# Substitutions in a minibinder against a viral A-type inclusion protein

The target is the viral A-type inclusion protein from Mucilaginibacter, or possibly one domain of it.

Target sequence: MKKLLAAAIVSMLFFSCADPQKQEKELLDQVIAKHDSVMAKNEQVERANIQLDTLLKTGVLANNDSTATKLIKGQEEAMEKMEDWMHKFDAENKGKSHDAIMAYLTDQKKQIEAIDKDFDAVITATNNYKKSLIKK

Starting binder sequence: SPAEEEERQFYLTLLAKAVGRLRRLMDPPPERERLLELAERVEGGEASAEEARRAYEAVAAAVERRMAEIRRQMERHNQ

Modelled complex:
Amino acid sequence: MKKLLAAAIVSMLFFSCADPQKQEKELLDQVIAKHDSVMAKNEQVERANIQLDTLLKTGVLANNDSTATKLIKGQEEAMEKMEDWMHKFDAENKGKSHDAIMAYLTDQKKQIEAIDKDFDAVITATNNYKKSLIKK
Amino acid sequence: SPAEEEERQFYLTLLAKAVGRLRRLMDPPPERERLLELAERVEGGEASAEEARRAYEAVAAAVERRMAEIRRQMERHNQ
Repeated sequence: MKKLLAAAIVSMLFFSCADPQKQEKELLDQVIAKHDSVMAKNEQVERANIQLDTLLKTGVLANNDSTATKLIKGQEEAMEKMEDWMHKFDAENKGKSHDAIMAYLTDQKKQIEAIDKDFDAVITATNNYKKSLIKK
Repeated sequence: SPAEEEERQFYLTLLAKAVGRLRRLMDPPPERERLLELAERVEGGEASAEEARRAYEAVAAAVERRMAEIRRQMERHNQ
């Protein structure tokens, strides 16, 4: 009886250990979900970037406004990082071992989370700058 | 007119940003080179607001198609 119960327990543990493709898909799903969330922020930043850059180029904002210039550059850098990440991202992972795929996706998740923080920072800075224009 | 000049500057700004995206996202040289040549003519000349708008729309459409391709590849491999 004890040997039959031990065999059943080992079989259940073995099934859990034998599902690496599910782990890969779940992590890939998390990476793509974070990407989609950041894309909504990207759309907001792109609109603000076009607006501010146009105001500088038409002379409505002073050409020497260093706050506006730094803000526009930071917005562009965040959007460029997002596009570069999307262009380089390998969702297929053909020919890689399970350990290599998990390491890759873990690193990519870290990268998209860092880009998300960059977007949050430029959104906050953009909102603060817009408020400063209204008070003037 | 001041309104036309403002519209012209708006589309030239959009074109410049779309060109930057085109360079980063499109690999095949013939289509990319054709669109870059169009943008260069418009940016370097005395293009009207309408000409700047048409150039922007052409470059932006190519960028949008490329972005849609990338997104489809991500979704297909997520199955």

Every structure and binding effect described here was predicted by computation, and none was measured experimentally.

## Helix 3 and the charged face of helix 1

Round 1 combined D27M and M74I in the starting binder, the first baseline, and gave a predicted loss. Binder D27, in a loop, had only grazed target H87, while M74 in helix 3 had nestled against target H35, W85 and F89. The variant could not be placed reliably on the target, and neither substitution could be singled out as the cause.

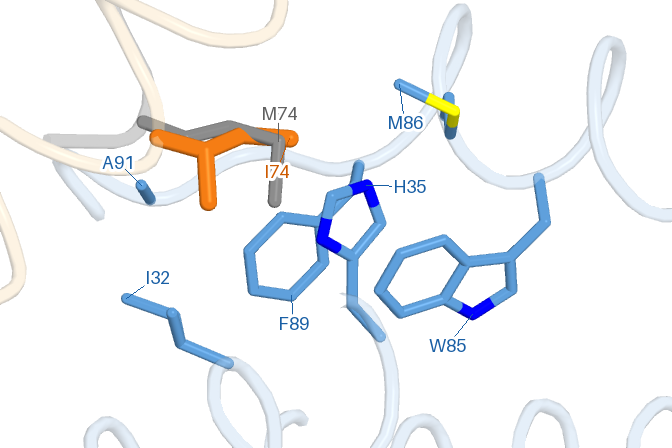
M74I near target H35, W85 and F89, with the old side chain in gray, the new one in orange and target residues in blue. Dashes in these pictures mark polar contacts in a single prediction; a bond that most other predictions lack is treated as absent in the text.

In round 2, K17E was predicted to diminish binding sharply. From helix 1, the binder's lysine had formed salt bridges with target D53 and E76, hydrogen-bonded to N49 and lain against I50. Glutamate probably turned attraction to this acidic patch into repulsion, and no dependable complex emerged.

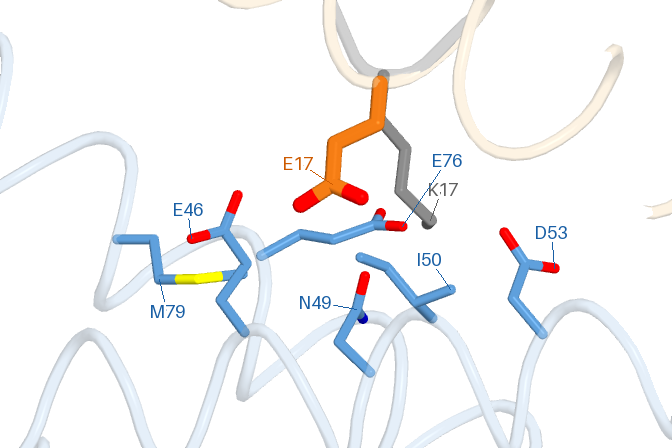
K17E, laid onto the earlier design's pose, near target N49, I50, D53 and E76.

Round 3 tested R24Y, which was expected to be a much weaker binder. Binder R24, farther along helix 1, had made salt bridges with target E80 and E83. Tyrosine offered these carboxylates a bulky ring with no positive charge, and the variant's placement became uncertain.

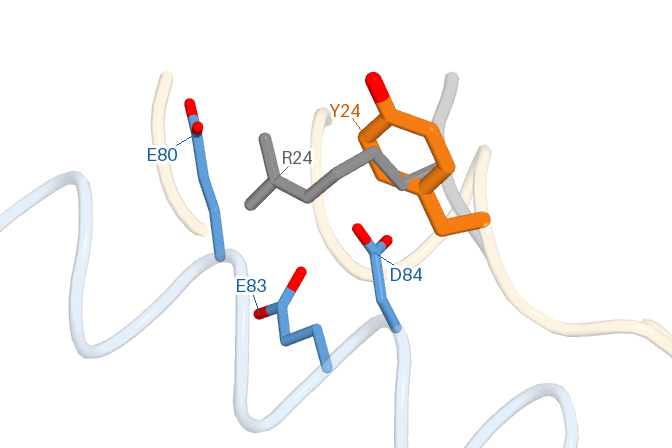
R24Y beside target E80, E83 and D84.

R24A, in round 4, brought a predicted loss. Alanine could not reach target E80 or E83, and the binding mode was again unresolved. Since both a small and a large neutral residue fell short, arginine's charge and reach probably mattered more than bulk.

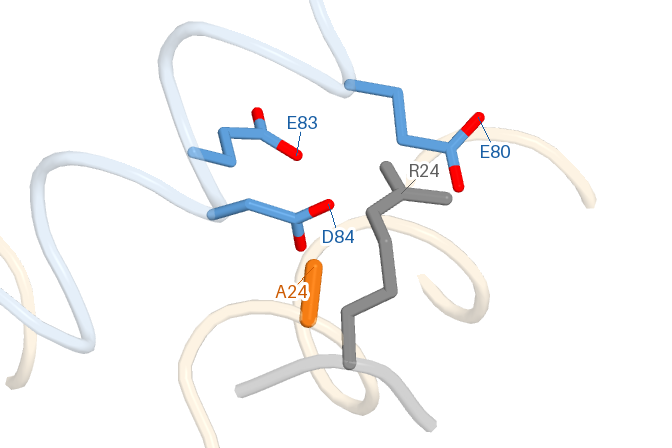
R24A beside target E80, E83 and D84.

Round 5 introduced M74V alone, and it was predicted to diminish binding. The binder's flexible methionine could bend to fit the rings of target H35, W85 and F89, whereas valine is short, branched and less suited to a helix. No reliable complex was obtained, so a poorer fit remained an inference.

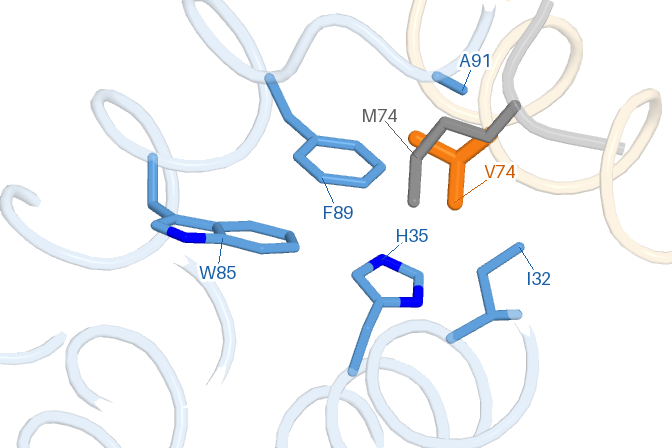
M74V near target I32, H35, W85 and F89.

## The C-terminal tail and the middle of helix 1

Round 6 made H77F, for a predicted gain, and this variant became the baseline. In the binder's C-terminal tail, histidine and phenylalanine both rested against target A91 and E92. The unchanged partners did not explain the gain, though a less polar ring may have been easier to bury.

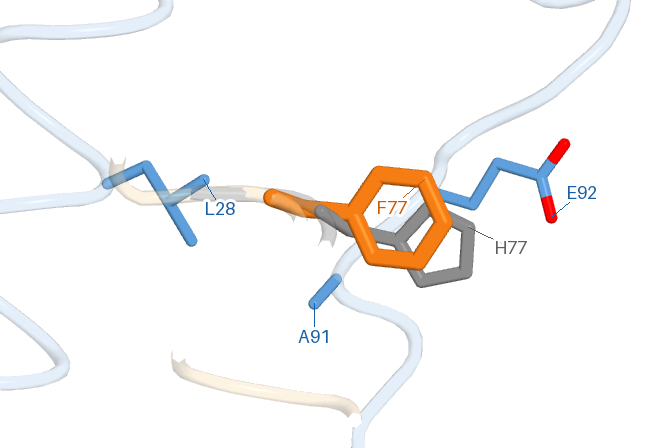
H77F near target L28, A91 and E92.

With R21Y, round 7 produced a large predicted loss. Binder R21 in helix 1 had linked target E46 and E83 through salt bridges, which a neutral tyrosine cannot form. Their removal probably explained why the variant had no well-defined position on the target.

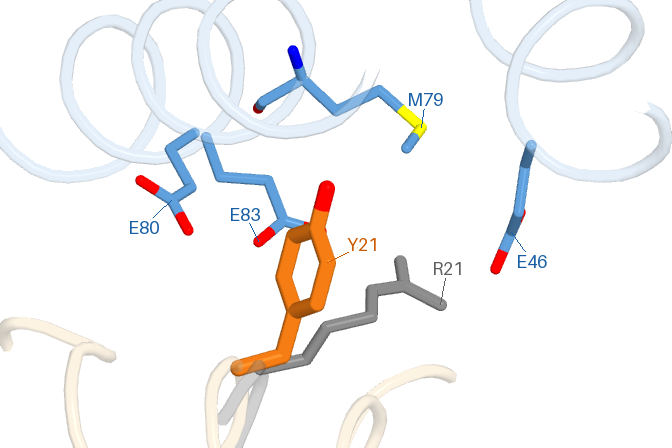
R21Y, laid onto the earlier design's pose, near target E46, M79, E80 and E83.

In round 8, N78F was predicted to boost binding greatly, and it joined H77F in the baseline. The asparagine in the binder's tail had hydrogen-bonded to target D29 and touched I32. Phenylalanine instead settled against target E24, K25, L28 and I101, where aliphatic residues and the carbon stems of charged ones plausibly made a good seat for a ring.

Elsewhere, binder D27 gained a hydrogen bond to target H87, binder R24 lay against target E83, and binder M67 reached target M39. Binder F77 lost touch with target E92.

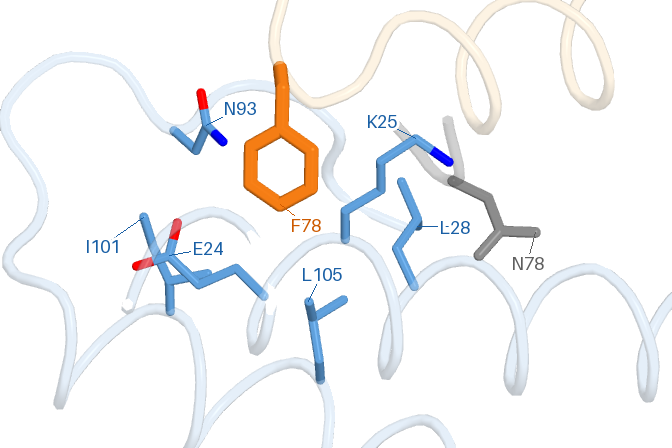
N78F near target E24, K25, L28 and I101, with the old binder laid onto the new pose.

## Around target E83 and H87, and along helix 1

Round 9 tried R66K, which was expected to be a weaker binder. Binder R66 in helix 3 had only brushed target H87 in this baseline, and lysine made no lasting contact at all. The charge was preserved, and so slight a contact left the result largely unexplained.

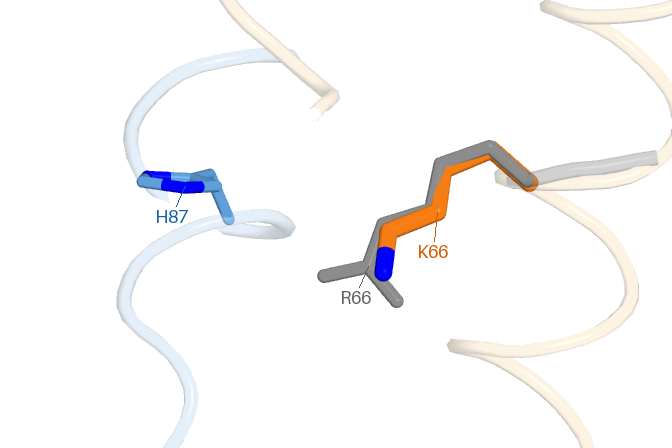
R66K near target H87.

L25S followed in round 10, with a large predicted loss. At the end of helix 1, the binder's leucine had leaned on target E83 while its backbone hydrogen-bonded to target H87. Serine merely skimmed H87, and the contacts that binder R24, D27 and M67 had gained in round 8 disappeared. Binder M26 and I70 picked up contacts with target H87, suggesting that the region resettled without leucine's nonpolar bulk.

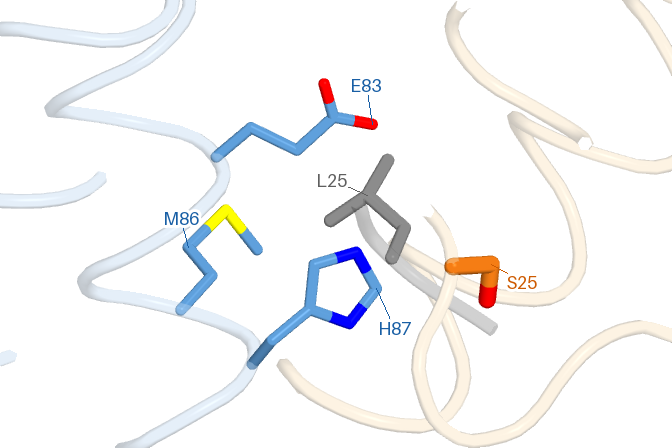
L25S near target E83, M86 and H87.

Round 11 examined R24K, and it was predicted to diminish binding. The binder's arginine had lain against target E80 and E83, with a salt bridge to E83, but lysine kept only the contact with E80. Taken with rounds 3 and 4, this suggested that positive charge was not enough without arginine's longer reach and broad guanidinium group.

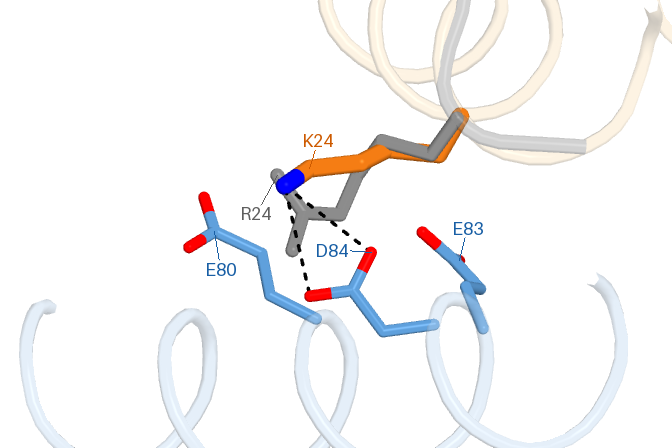
R24K beside target E80, E83 and D84.

Round 12 paired K17Y with L25G, and the result was expected to be a far weaker binder. Tyrosine lacked the charge that binder K17 had offered target D53 and E76, and glycine left no side chain to meet target E83. The complex could not be modelled with confidence. Both positions had already proved sensitive, so either substitution could have been responsible.

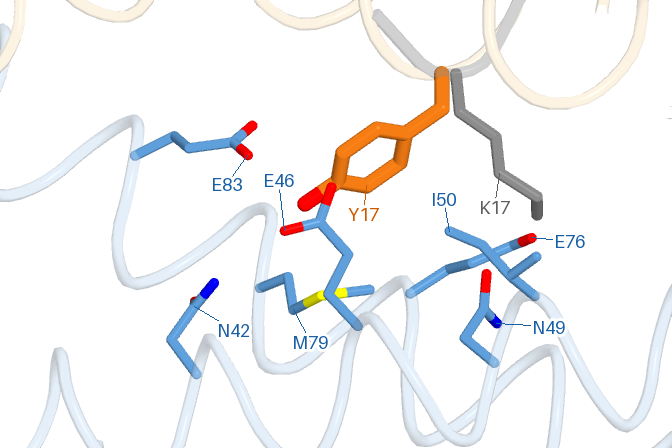
K17Y, laid onto the earlier design's pose, near target E46, N49, I50 and E76.

In round 13, E6R and D27G together left predicted binding essentially unchanged, and neither was kept. Binder E6, early in helix 1, had been in faint contact with target T58, and arginine found no stable partner. Glycine gave up binder D27's hydrogen bond to target H87, which binder M26 now touched. That bond appeared dispensable, although opposing effects could have cancelled.

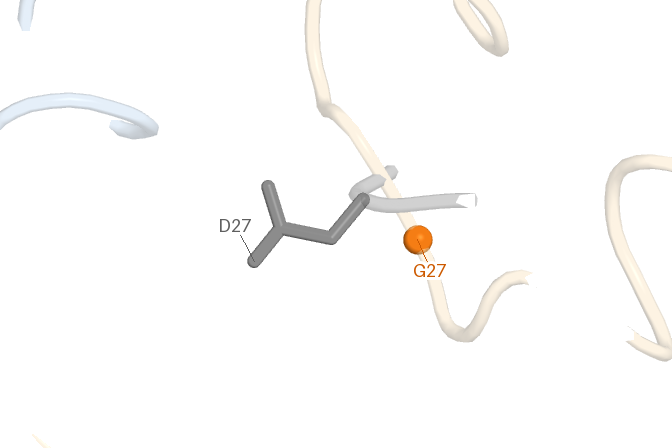
D27G, with the old binder laid onto the new pose and no target residue close enough to draw.

## Helices 2 and 3 and the connecting loop

R71Y, in round 14, was predicted to diminish binding severely. Binder R71 in helix 3 had formed a salt bridge with target D36, and tyrosine lay against target M86 instead. The round 8 gains at binder R24, D27 and M67 also vanished. New contacts from binder T13 to target D53 and K57, and from binder R66 to target H87, apparently could not compensate.

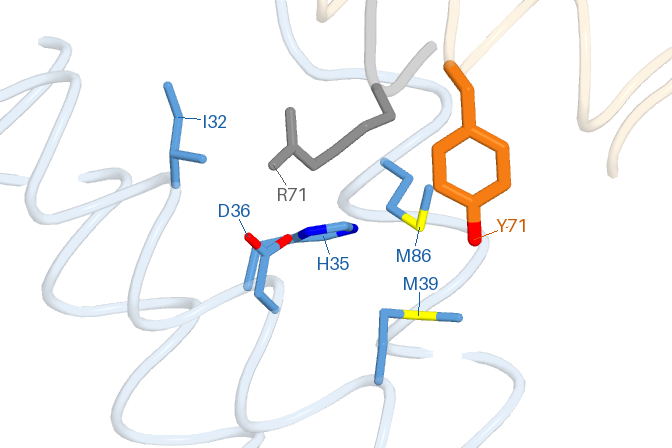
R71Y near target H35, D36, M39 and M86.

Round 15 made R32Y and gave a large predicted loss. Neither side chain at this position in the binder's helix 2 made a persistent contact with the target. Binder K17 lost its contact with target I50, while binder L25 and R71 gained contacts with target M86 and H35, respectively. These shifts did not account for so large an effect, which may have arisen within the binder's own fold.

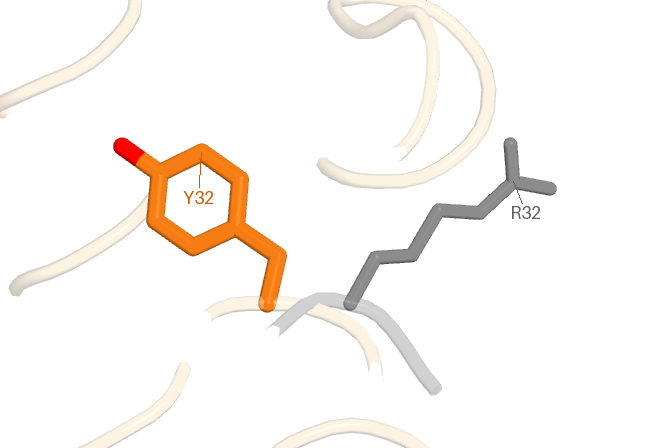
R32Y, with no target residue close enough to draw.

M74Y, tested in round 16, was expected to be a much weaker binder. Binder M74 had been fitted against target I32, H35, W85 and F89, and with tyrosine no trustworthy arrangement was found. Since valine had also fallen short, the site seemed to need methionine's slender, flexible shape, which neither a branched side chain nor a rigid ring could copy.

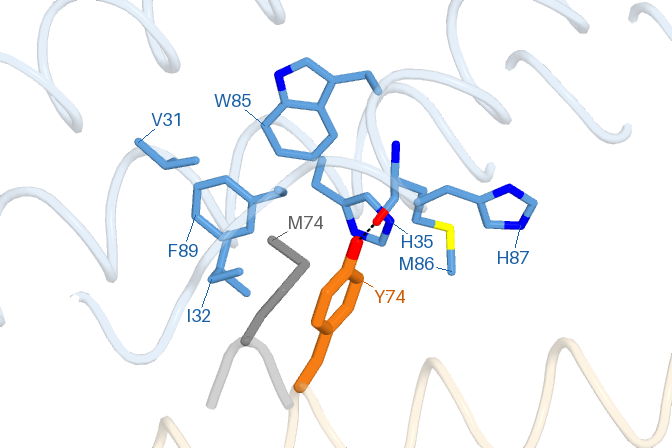
M74Y near target I32, H35, W85 and F89.

Round 17 combined P29S with M67R for a predicted gain, and both entered the baseline. Binder position 29, in the loop before helix 2, stayed clear of the target as either residue. In helix 3, R67 retained methionine's contacts with target M39 and M86 and added a salt bridge to target E83, while binder R71 gained contact with target H35. Arginine's carbon stem and charged tip plausibly suited this mixed surface, but the two substitutions were never tested separately.

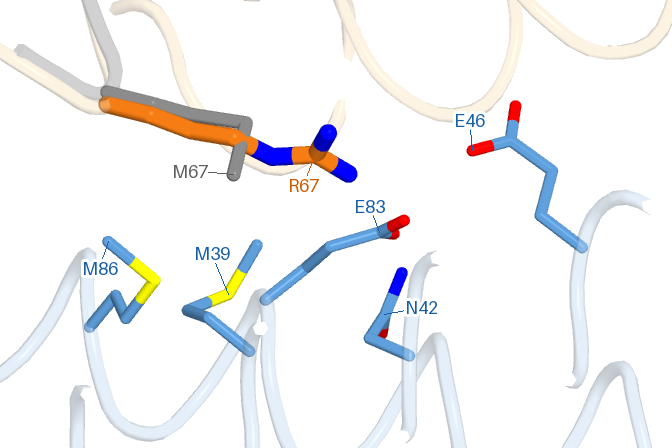
M67R near target M39, E83 and M86.

In round 18, Q73N made no appreciable difference to predicted binding and was not carried forward. Both amides at this position in the binder's helix 3 made only glancing contact with target A91, so shortening the side chain probably had little to disturb.

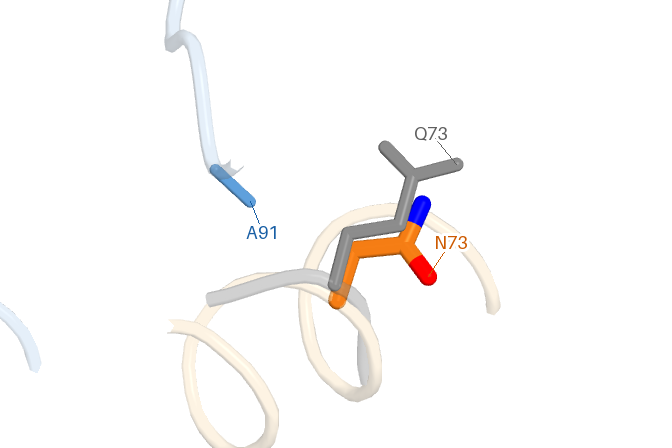
Q73N near target A91.

## What this target wants from a binder

The best design was the round 17 baseline, carrying P29S, M67R, H77F and N78F. It was expected to be a much stronger binder than the starting design, and its interface was modelled with confidence.

Final binder sequence: SPAEEEERQFYLTLLAKAVGRLRRLMDPSPERERLLELAERVEGGEASAEEARRAYEAVAAAVERRRAEIRRQMERFFQ

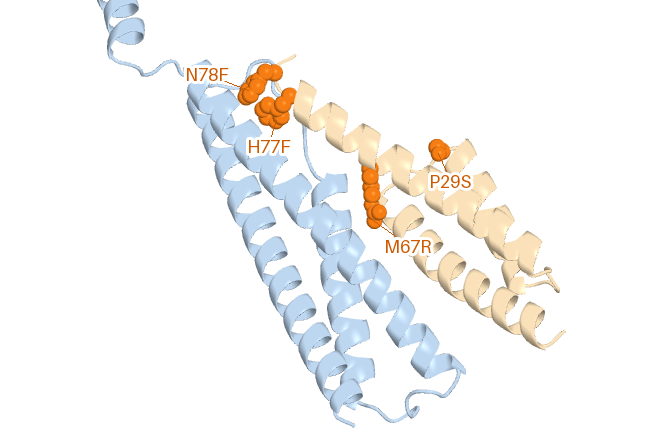
The final complex, with the target in pale blue, the binder in pale orange and the side chains that differ from the start as orange spheres.

The predictions favored positive side chains facing the target's acidic residues. In the final model, binder K17 paired with target D53 and E76, R21 with target E46 and E83, R24 with target E83 and D84, and R71 with target D36. Binder R67 also reached target E83, though its own contribution was not isolated.

They also favored well-fitted nonpolar side chains: binder L25 against target E83, and binder M74 against target I32, H35, W85 and F89. Phenylalanine suited both tail positions. Binder F77 ended up among target L28, F89, A91, N93, Y104 and L105, and F78, the source of the largest predicted gain, lay against target E24, K25, L28 and I101.

The predictions argued against removing or reversing those positive charges, shrinking binder L25, or placing a branched or aromatic residue at binder position 74. Even lysine was a poor stand-in for binder R24 or R66. Tyrosine was disfavored wherever it was tried, including at binder R32, away from the interface. The most room for variation appeared to lie at binder position 73 and, judging from one paired test, positions 6 and 27.